The target was a RelA/SpoT domain-containing protein from Clostridium.

Target sequence: MDINKLVRSLDSVSYETKLGKNLKNTLRKFDRNELMEELKDYRLFLKKRKDILIDYTYRIKSIQSINLKYDRYYPSKEINACFNDILGIRMIVDNYDINIKNDKIRHVDMSKGKKNDDGYRGYHIYYKKSNYHYPIEVQFFTERDYIFNMWLHKYVYKYKDNSIGIKLRELYDKNIIMTEEDFKEEFNKCIIY

Starting minibinder: VKPRPGETEAEYLPRLLRRLQVQLKVVLVTNGLDAENGEFDPVVQGQAAAYRRAIAEVKEAMA

Structure prediction before any mutation:
Amino acid sequence: MDINKLVRSLDSVSYETKLGKNLKNTLRKFDRNELMEELKDYRLFLKKRKDILIDYTYRIKSIQSINLKYDRYYPSKEINACFNDILGIRMIVDNYDINIKNDKIRHVDMSKGKKNDDGYRGYHIYYKKSNYHYPIEVQFFTERDYIFNMWLHKYVYKYKDNSIGIKLRELYDKNIIMTEEDFKEEFNKCIIY
Amino acid sequence: VKPRPGETEAEYLPRLLRRLQVQLKVVLVTNGLDAENGEFDPVVQGQAAAYRRAIAEVKEAMA
């Protein structure tokens, strides 16, 4: 992984708000219609940066997903916490030695689990050029962790029960679960009884 | 993905195939959740096509 190229790329696709307030302000401080129009402009800005984004596995959050997240985070969350993922990049890595030292990068190390663990494993960073720029989310996964996380999302998350994912992670780490069929079999035992 | 020191082609190609398949899944799953009306951005469509081609080439090499 070329860290210097990644940081230069993130800097070049950082979008500065035109709304006149720094993004540490809470959602209630912004007019919803003006914010949504800016987020549409931000999405268009990103779509014009194919010269940078083509080198990455990325997603630009849909307007529908933006509105859903706004509704979950309104009124008390900061803009930079709610809309830190309009651009999301995902990278498959061999290990979680994500040794990026940059004062504009915040690290969220979930390689050993989340604080309220549900079996998910990964490593997230957020690049924030300034308090007037929308943060960018980059997610790092090993191949093995990405596959398990995908099964969690597909089968487990709708049950809103962290204990299911924790149990299945234990079986996965012991190589008792090796295939999607193994995962489904063990998952069905969790919900059947 | 580079061959490891001492890794044979018979060891490397399955490992490369798995990496390419995971990368394709990442592209498709990540964008599928945010695709409106099931449409991907043309750049993302091109990335997926490139991964599919690379997967096919590695499978042919392994046959």
């Amino acid at each position: 992984m070329d860290i210097n190229k990644l940081v230069r790329s993130l800097d070049s696709v950082s979008y500065e708000t035109k709304l006149g307030k720094n993004l540490k302000n809470t959602l209630r401080k912004f007019d919803r219609n003006e914010l949504m129009e800016e987020l549409k402009d931000y999405r268009l800005f990103l779509k014009k940066r194919k010269d940078i984004l083509i080198d990455y596995t990325y997603r630009i959050k849909s307007i529908q997903s933006i509105n859903l997240k706004y509704d979950r985070y309104y009124p008390s969350k900061e803009i930079n916490a709610c809309f830190n993922d309009i651009l999301g990049i995902r990278m498959i890595v061999d290990n979680y030695d994500i040794n990026i030292k940059n004062d504009k990068i915040r690290h969220v190390d979930m390689s050993k689990g989340k604080k309220n663990d549900d079996g998910y494993r990964g490593y997230h960073i957020y690049y924030k050029k300034s308090n007037y720029h929308y943060p960018i989310e980059v997610q790092f996964f090993t191949e093995r962790d990405y596959i398990f996380n995908m099964w969690l999302h597909k089968y487990v998350y709708k049950y809103k029960d962290n204990s299911i994912g924790i149990k299945l992670r234990e079986l996965y780490d012991k190589n008792i679960i090796m295939t999607e069929e193994d995962f489904k079999e063990e998952f069905n035992k969790c919900i059947i009884y | 993905v580079k061959p490891r020191p001492g890794e044979t082609e018979a060891e490397y190609l399955p490992r490369l195939l798995r990496r390419l398949q995971v990368q394709l899944k990442v592209v498709l799953v990540t964008n599928g959740l945010d695709a409106e009306n099931g449409e991907f951005d043309p750049v993302v469509q091109g990335q997926a096509a490139a991964y599919r081609r690379a997967i096919a080439e590695v499978k042919e090499a392994m046959a």

All structures and binding effects here were computed rather than measured, so read them as predictions.

## Variant 1: Val26Tyr

Val26, on the binder's first helix, rested against the target's Thr57, Arg90, Ile92 and Tyr146. Predicted affinity with Val26Tyr was severely compromised, and the starting design stayed. No reliable pose emerged, perhaps because a rigid aromatic ring could not fit among these neighbours.

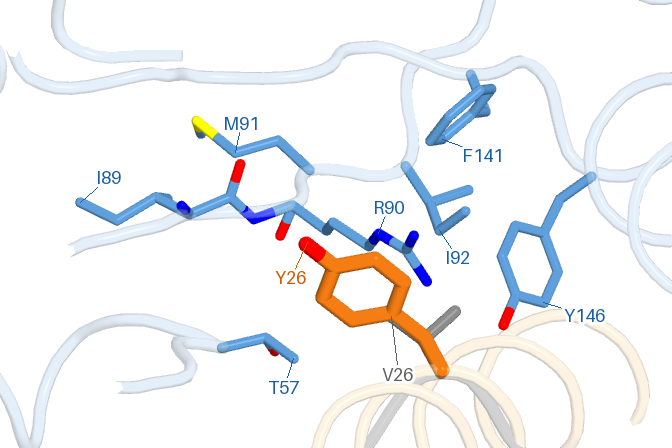
Val26Tyr laid onto the earlier pose, with the old side chain gray, the new one orange, and target residues including Thr57, Arg90, Ile92 and Tyr146 blue. Only one of the repeated predictions is pictured each time, with dashes for its possible hydrogen bonds; the description keeps to bonds found in a majority of the models.

## Variant 2: Lys25Gly, Val43Ala, Val44Ala

The binder's Lys25 touched target Met150. On its second helix, Val43 met target Lys50, Ile54 and Tyr58, and Val44 shared that tyrosine. The model said these substitutions greatly weakened the interface, and they were dropped. The binder's placement became uncertain. Trimming three side chains probably removed useful packing, though none could be blamed alone.

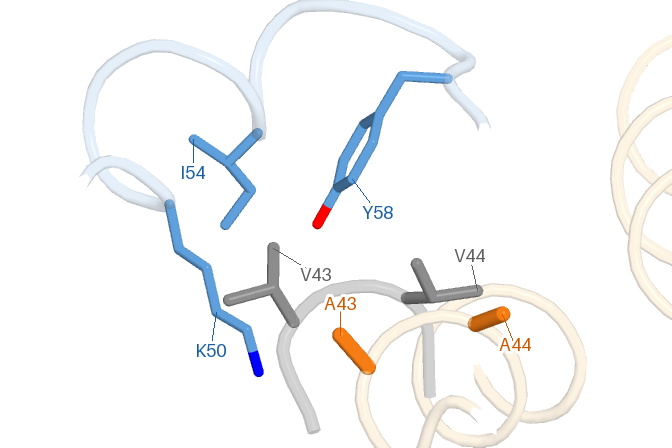
Val43Ala and Val44Ala beside target Lys50, Ile54 and Tyr58.

## Variant 3: Glu36Trp

Glu36, in a binder loop, only grazed target Ser62 and Ile63. Glu36Trp was flagged for a steep fall in predicted affinity and set aside. It gave no dependable pose, and the faint original contacts did not explain the loss.

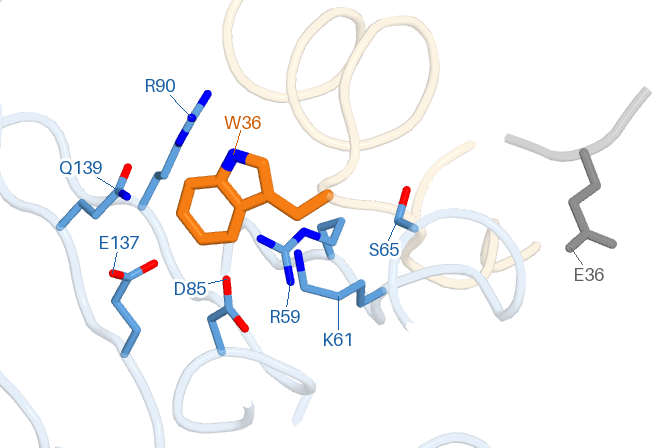
Glu36Trp laid onto the earlier pose, near target Arg59, Lys61, Ser65 and Arg90.

## Variant 4: Arg18Lys, Lys25Val

The binder's Arg18 brushed target Glu143 and Ile147, while its Lys25 lay against target Met150. Relative to the best design so far, these substitutions made the modelled interaction much weaker, and neither was kept. The binding geometry was unresolved, but valine may have been too short to replace lysine.

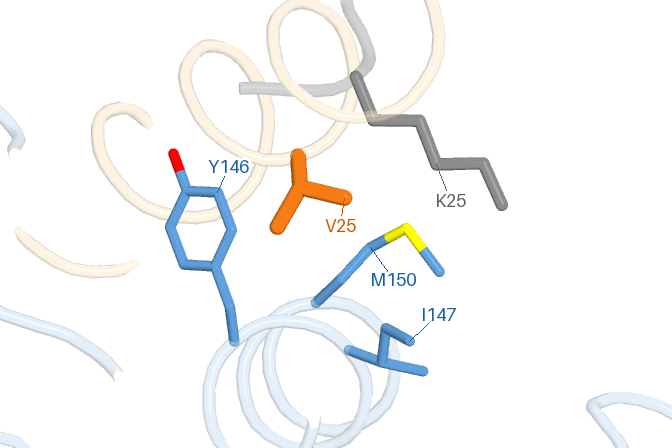
Lys25Val beside target Tyr146, Ile147 and Met150.

## Variant 5: Lys25Asn

This time the binder's Lys25, the partner of target Met150, changed alone. Carrying Lys25Asn, the binder was badly impaired in predicted binding, so lysine stayed. No trustworthy pose was found. Asparagine lacks lysine's long hydrocarbon stem, which suggested that the stem's packing mattered.

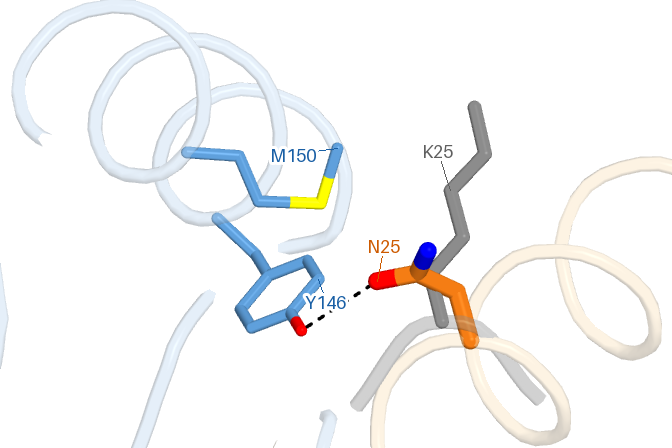
Lys25Asn beside target Tyr146 and Met150.

## Variant 6: Thr30Phe

The binder's Thr30 touched target Arg59 and Arg90, hydrogen-bonding to the latter. Predicted affinity with Thr30Phe was greatly improved, and the substitution was carried forward.

The ring retained both arginines as neighbours and added target Tyr58, Gly88 and Ile89. Elsewhere, binder Arg18 gained a salt bridge to target Glu143. Glycine has no side chain and can leave room for a ring to lie against a strand, so broader packing probably outweighed the lost hydrogen bond.

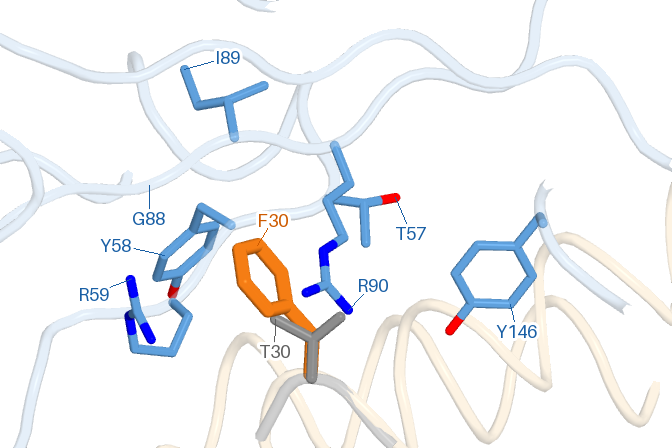
Thr30Phe among target Tyr58, Arg59, Gly88, Ile89 and Arg90.

## Variant 7: Gln47Glu

Gln47, on the binder's second helix, hydrogen-bonded to the backbone of target Ile54 and Tyr56. According to the model, Gln47Glu sharply weakened the interface, and it was discarded. No pose was convincing. Glutamine's amide can donate hydrogen bonds to backbone carbonyls, whereas charged glutamate cannot, which likely explained the loss despite their similar shapes.

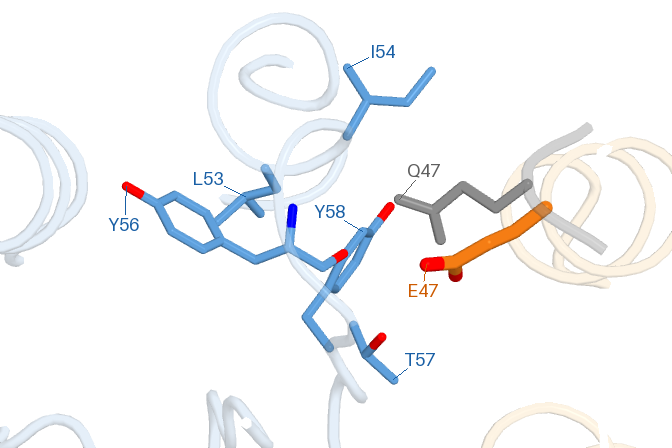
Gln47Glu near target Ile54, Tyr56 and Tyr58.

## Variant 8: Asp34Tyr

The binder's Asp34 had initially engaged target Arg59, Lys61, Ser62 and Ser65, but held no consistent contact in the best design so far. Asp34Tyr registered a large drop in computed affinity and was not retained. Tyrosine found no stable partner either, while binder Lys25 and Val27 lost touch with target Ile147 and Thr57, respectively. These distant losses hinted that the helix had shifted.

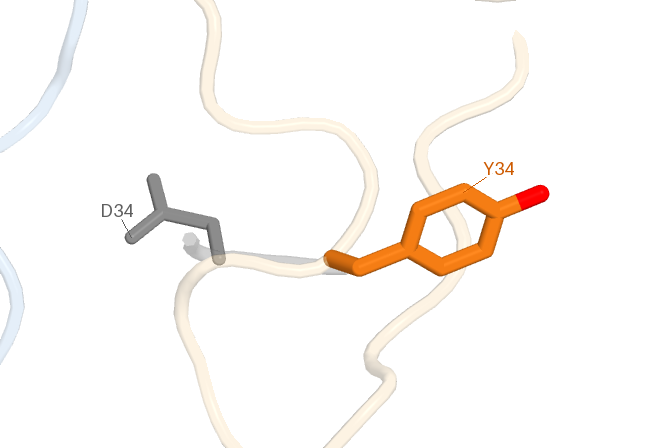
Asp34Tyr, with the old binder laid onto the new pose and no target residue close enough to draw.

## Variant 9: Val27Leu, Val29Glu

The binder's Val27 leaned on target Thr57, and its Val29 skimmed target Tyr146 and Met150. Compared with the best design so far, the pair made the predicted interaction stronger, and both were adopted.

Leucine still met target Thr57, although binder Val26 no longer did. Glutamate hydrogen-bonded to target Tyr146 and lay against Met150. Firmer contact from a previously marginal position plausibly helped, but the two contributions could not be separated.

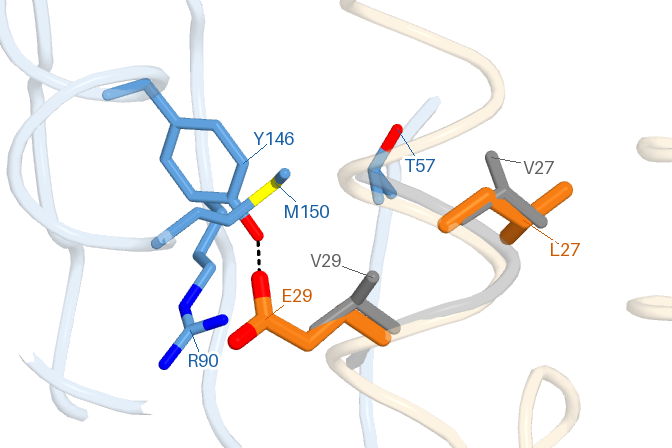
Val27Leu and Val29Glu with target Thr57, Arg90, Tyr146 and Met150.

## Variant 10: Val1Met, Lys25Met, Val26Met

The binder's Val1 had no lasting target contact. Its Lys25 touched target Ile147 and Met150, and its Val26 touched target Arg90, Ile92 and Tyr146. Carrying three methionines, the binder improved in predicted binding and became the best design so far.

Binder Met1 remained unengaged, Met25 settled against target Tyr146 and Met150, and Met26 added target Thr57 and Met91 to valine's contacts. Binder Glu29 also gained a salt bridge to target Arg90, and binder Asp34 regained target Arg59 and Ser65. Methionine may have preserved lysine's reach at position 25 and flexed into space at 26 that tyrosine could not use, though neither substitution was tested alone.

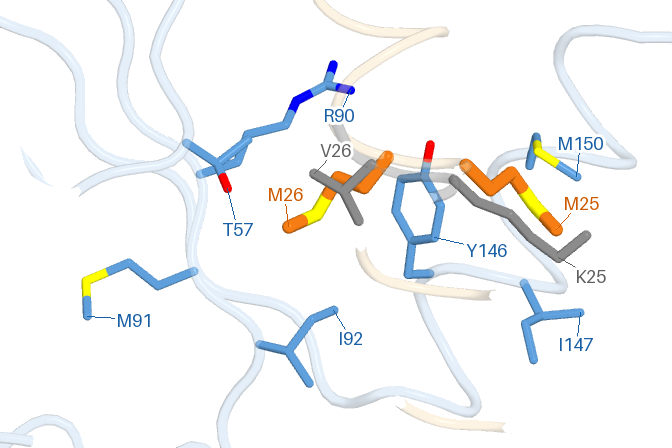
Lys25Met and Val26Met among target Thr57, Arg90, Met91, Ile92, Tyr146 and Met150.

## Variant 11: Leu33Pro

Leu33, near the end of the binder's first helix, made only glancing contact with target Ser62 and Ser65. Expected affinity with Leu33Pro was improved, and it was carried forward. Proline touched the same serines just as lightly, so contacts did not explain the gain. Its constrained backbone may have steadied the turn out of the helix.

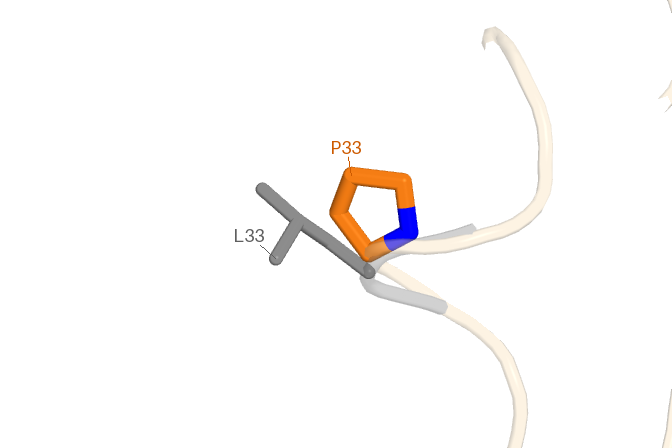
Leu33Pro, with no target residue near enough to draw.

## Variant 12: Arg18Lys, Arg19Lys

Both binder arginines formed salt bridges with target Glu143, and Arg19 also paired with target Asp94 and touched Ile92. The model indicated that two lysines left interface strength about the same, so the arginines stayed. Binder Lys18 kept its bridge, while Lys19 merely grazed target Glu143. The bridges from position 19 apparently added little net benefit, as often happens with charges exposed to water.

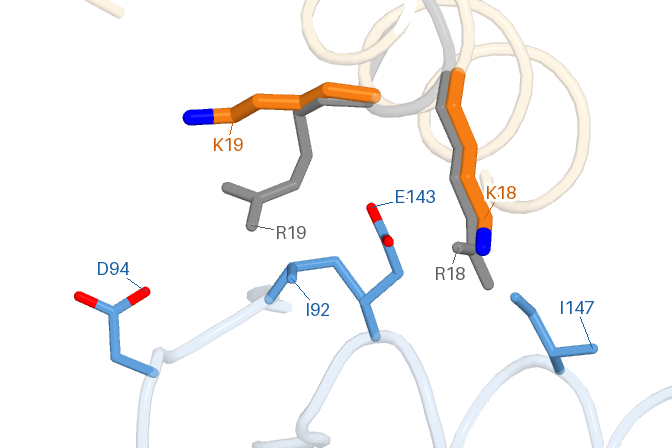
Arg18Lys and Arg19Lys near target Ile92, Asp94 and Glu143.

## Variant 13: Met26Ile, Phe30Leu

The binder's Met26 contacted target Thr57, Arg90, Ile92 and Tyr146, while its Phe30 covered the strands around target Gly88. This pair was flagged for much lower predicted affinity and rejected.

Isoleucine kept methionine's partners, but leucine lost target Gly88 and Ile89 while picking up Thr57. Binder Asp34 also shed contacts. Removing the flat ring was the likelier cause, although isoleucine's branched shape could have contributed.

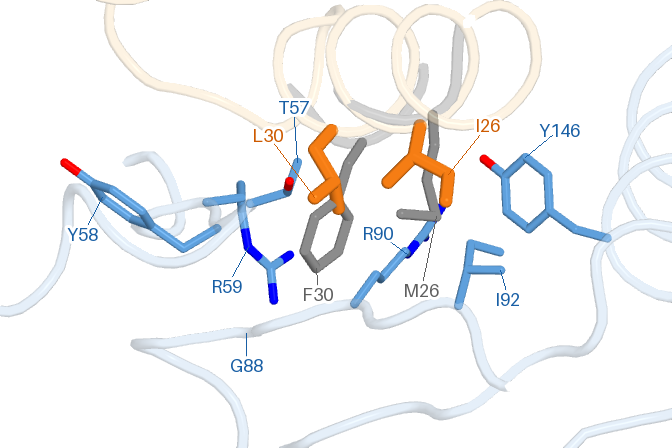
Met26Ile and Phe30Leu among target Thr57, Arg59, Gly88, Arg90 and Ile92.

## Variant 14: Arg19Asp, Phe30Ile, Asn31Ser

The binder's Arg19 paired with target Asp94 and Glu143, and its Phe30 lay across the target strands. Its Asn31 hydrogen-bonded to the backbone of target Tyr58 and touched Arg59. Against the best design so far, these substitutions made the computed interaction far weaker, and all were dropped. No credible pose remained. Charge repulsion, loss of the ring and serine's shorter reach were all possible causes.

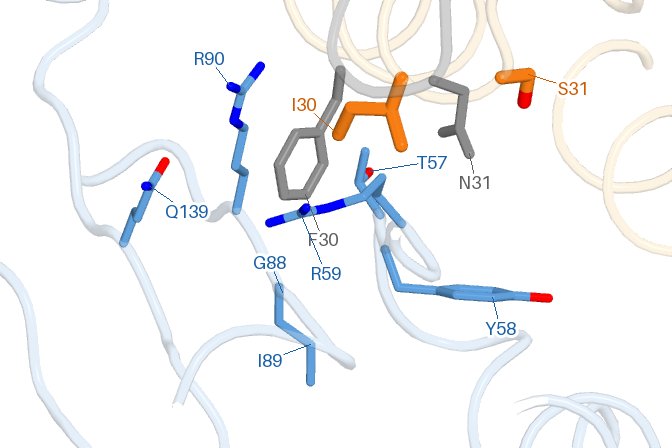
Phe30Ile and Asn31Ser near target Tyr58, Arg59, Gly88 and Arg90.

## Variant 15: Leu27Asn

The binder's Leu27 sat against target Thr57. With Leu27Asn, the binder was heavily impaired in modelled binding, so leucine stayed. Asparagine scarcely reached the threonine, and binder Asp34 lost its salt bridge to target Arg59 and its packing against Arg59 and Lys61. A nonpolar side chain here probably helped seat the helix.

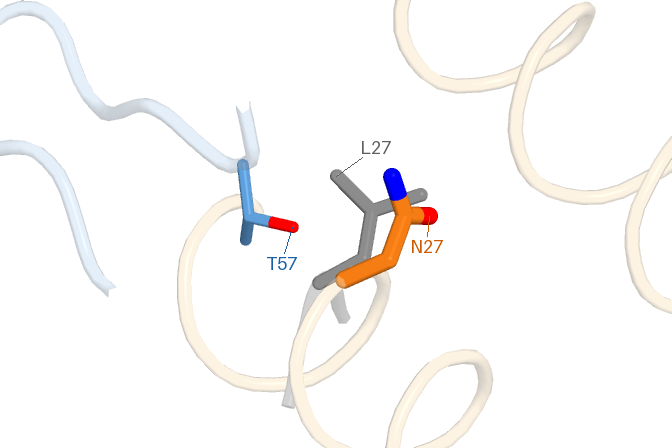
Leu27Asn beside target Thr57.

## Variant 16: Arg19Gln, Glu29Arg

The binder's Arg19 bridged target Asp94 and Glu143, while its Glu29 by now held only target Met150. Predicted affinity for this pair was compromised, and neither was kept.

Glutamine lost the bridges, arginine retained target Met150, and binder Asn31 and Asp34 lost some contacts. Since lysine at 19 had given up those bridges at little apparent cost, the cause may have been losing positive charge there altogether, or adding it near target Arg90.

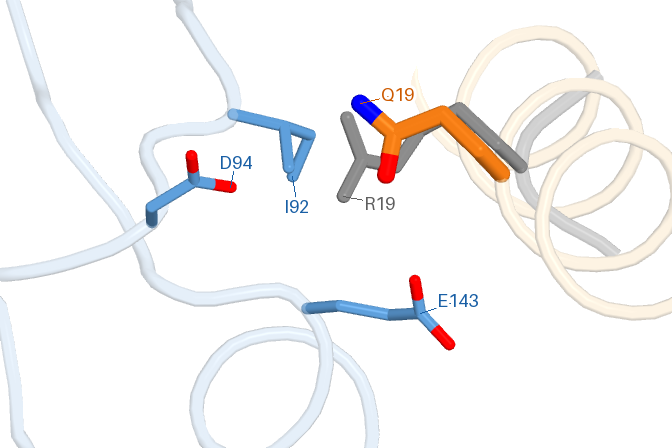
Arg19Gln near target Ile92, Asp94 and Glu143.

## Variant 17: Glu29Asp, Asn31Phe

The binder's Glu29 touched target Met150, and its Asn31 engaged target Arg59 and the Tyr58 backbone. The pair registered a steep decline in predicted affinity and was discarded.

Aspartate formed a salt bridge to target Arg90 and a hydrogen bond to Tyr146, and binder Asp41 paired with target Lys50. However, phenylalanine found no steady partner, and binder Asp34 lost contacts. The new polar pairs apparently could not offset losses that included a backbone hydrogen bond.

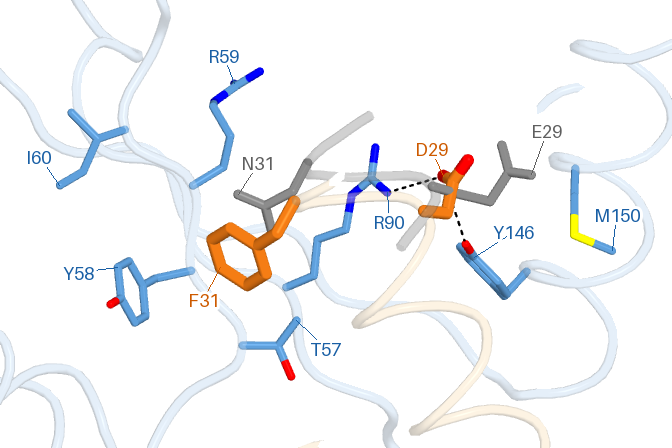
Glu29Asp and Asn31Phe with target Tyr58, Arg59, Arg90, Tyr146 and Met150.

## The best design and what the predictions favored

Variant 11 was best overall, with far better predicted binding than the start. It carried Val1Met, Lys25Met, Val26Met, Val27Leu, Val29Glu, Thr30Phe and Leu33Pro.

Final sequence: MKPRPGETEAEYLPRLLRRLQVQLMMLLEFNGPDAENGEFDPVVQGQAAAYRRAIAEVKEAMA

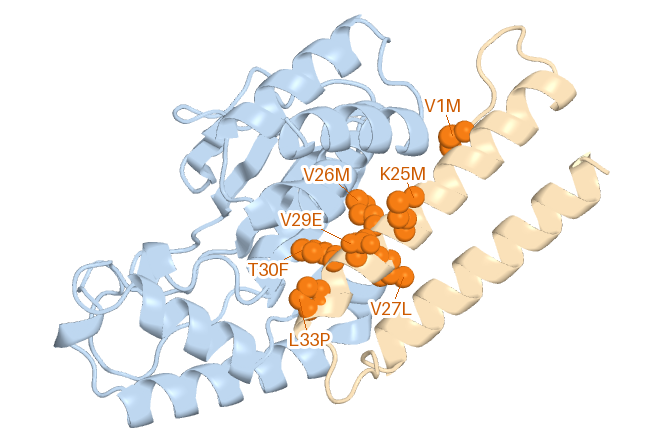
The final complex, with the target pale blue, the binder pale orange and side chains that differ from the start as orange spheres.

The predictions favored a nonpolar face on the binder's first helix, centred on an aromatic ring at 30 over target Gly88 and Ile89. Around it, they favored long, flexible side chains at 25 and 26, leucine at 27 and glutamate at 29, although these arrived in groups. Proline at 33 helped on its own.

Polar binder residues framed this face. The amides of Asn31 and Gln47 bonded to target backbone, Asp34 met target Arg59 and nearby serines, and positive charges at 18 and 19 faced target Glu143. Binder Val43 added packing from the second helix.

The predictions argued against short side chains at binder position 25, tyrosine at 26 or 34, asparagine at 27, tryptophan at 36 and glutamate at 47. Replacing the binder's Phe30 or Asn31 also looked costly, though that was only tried alongside other substitutions.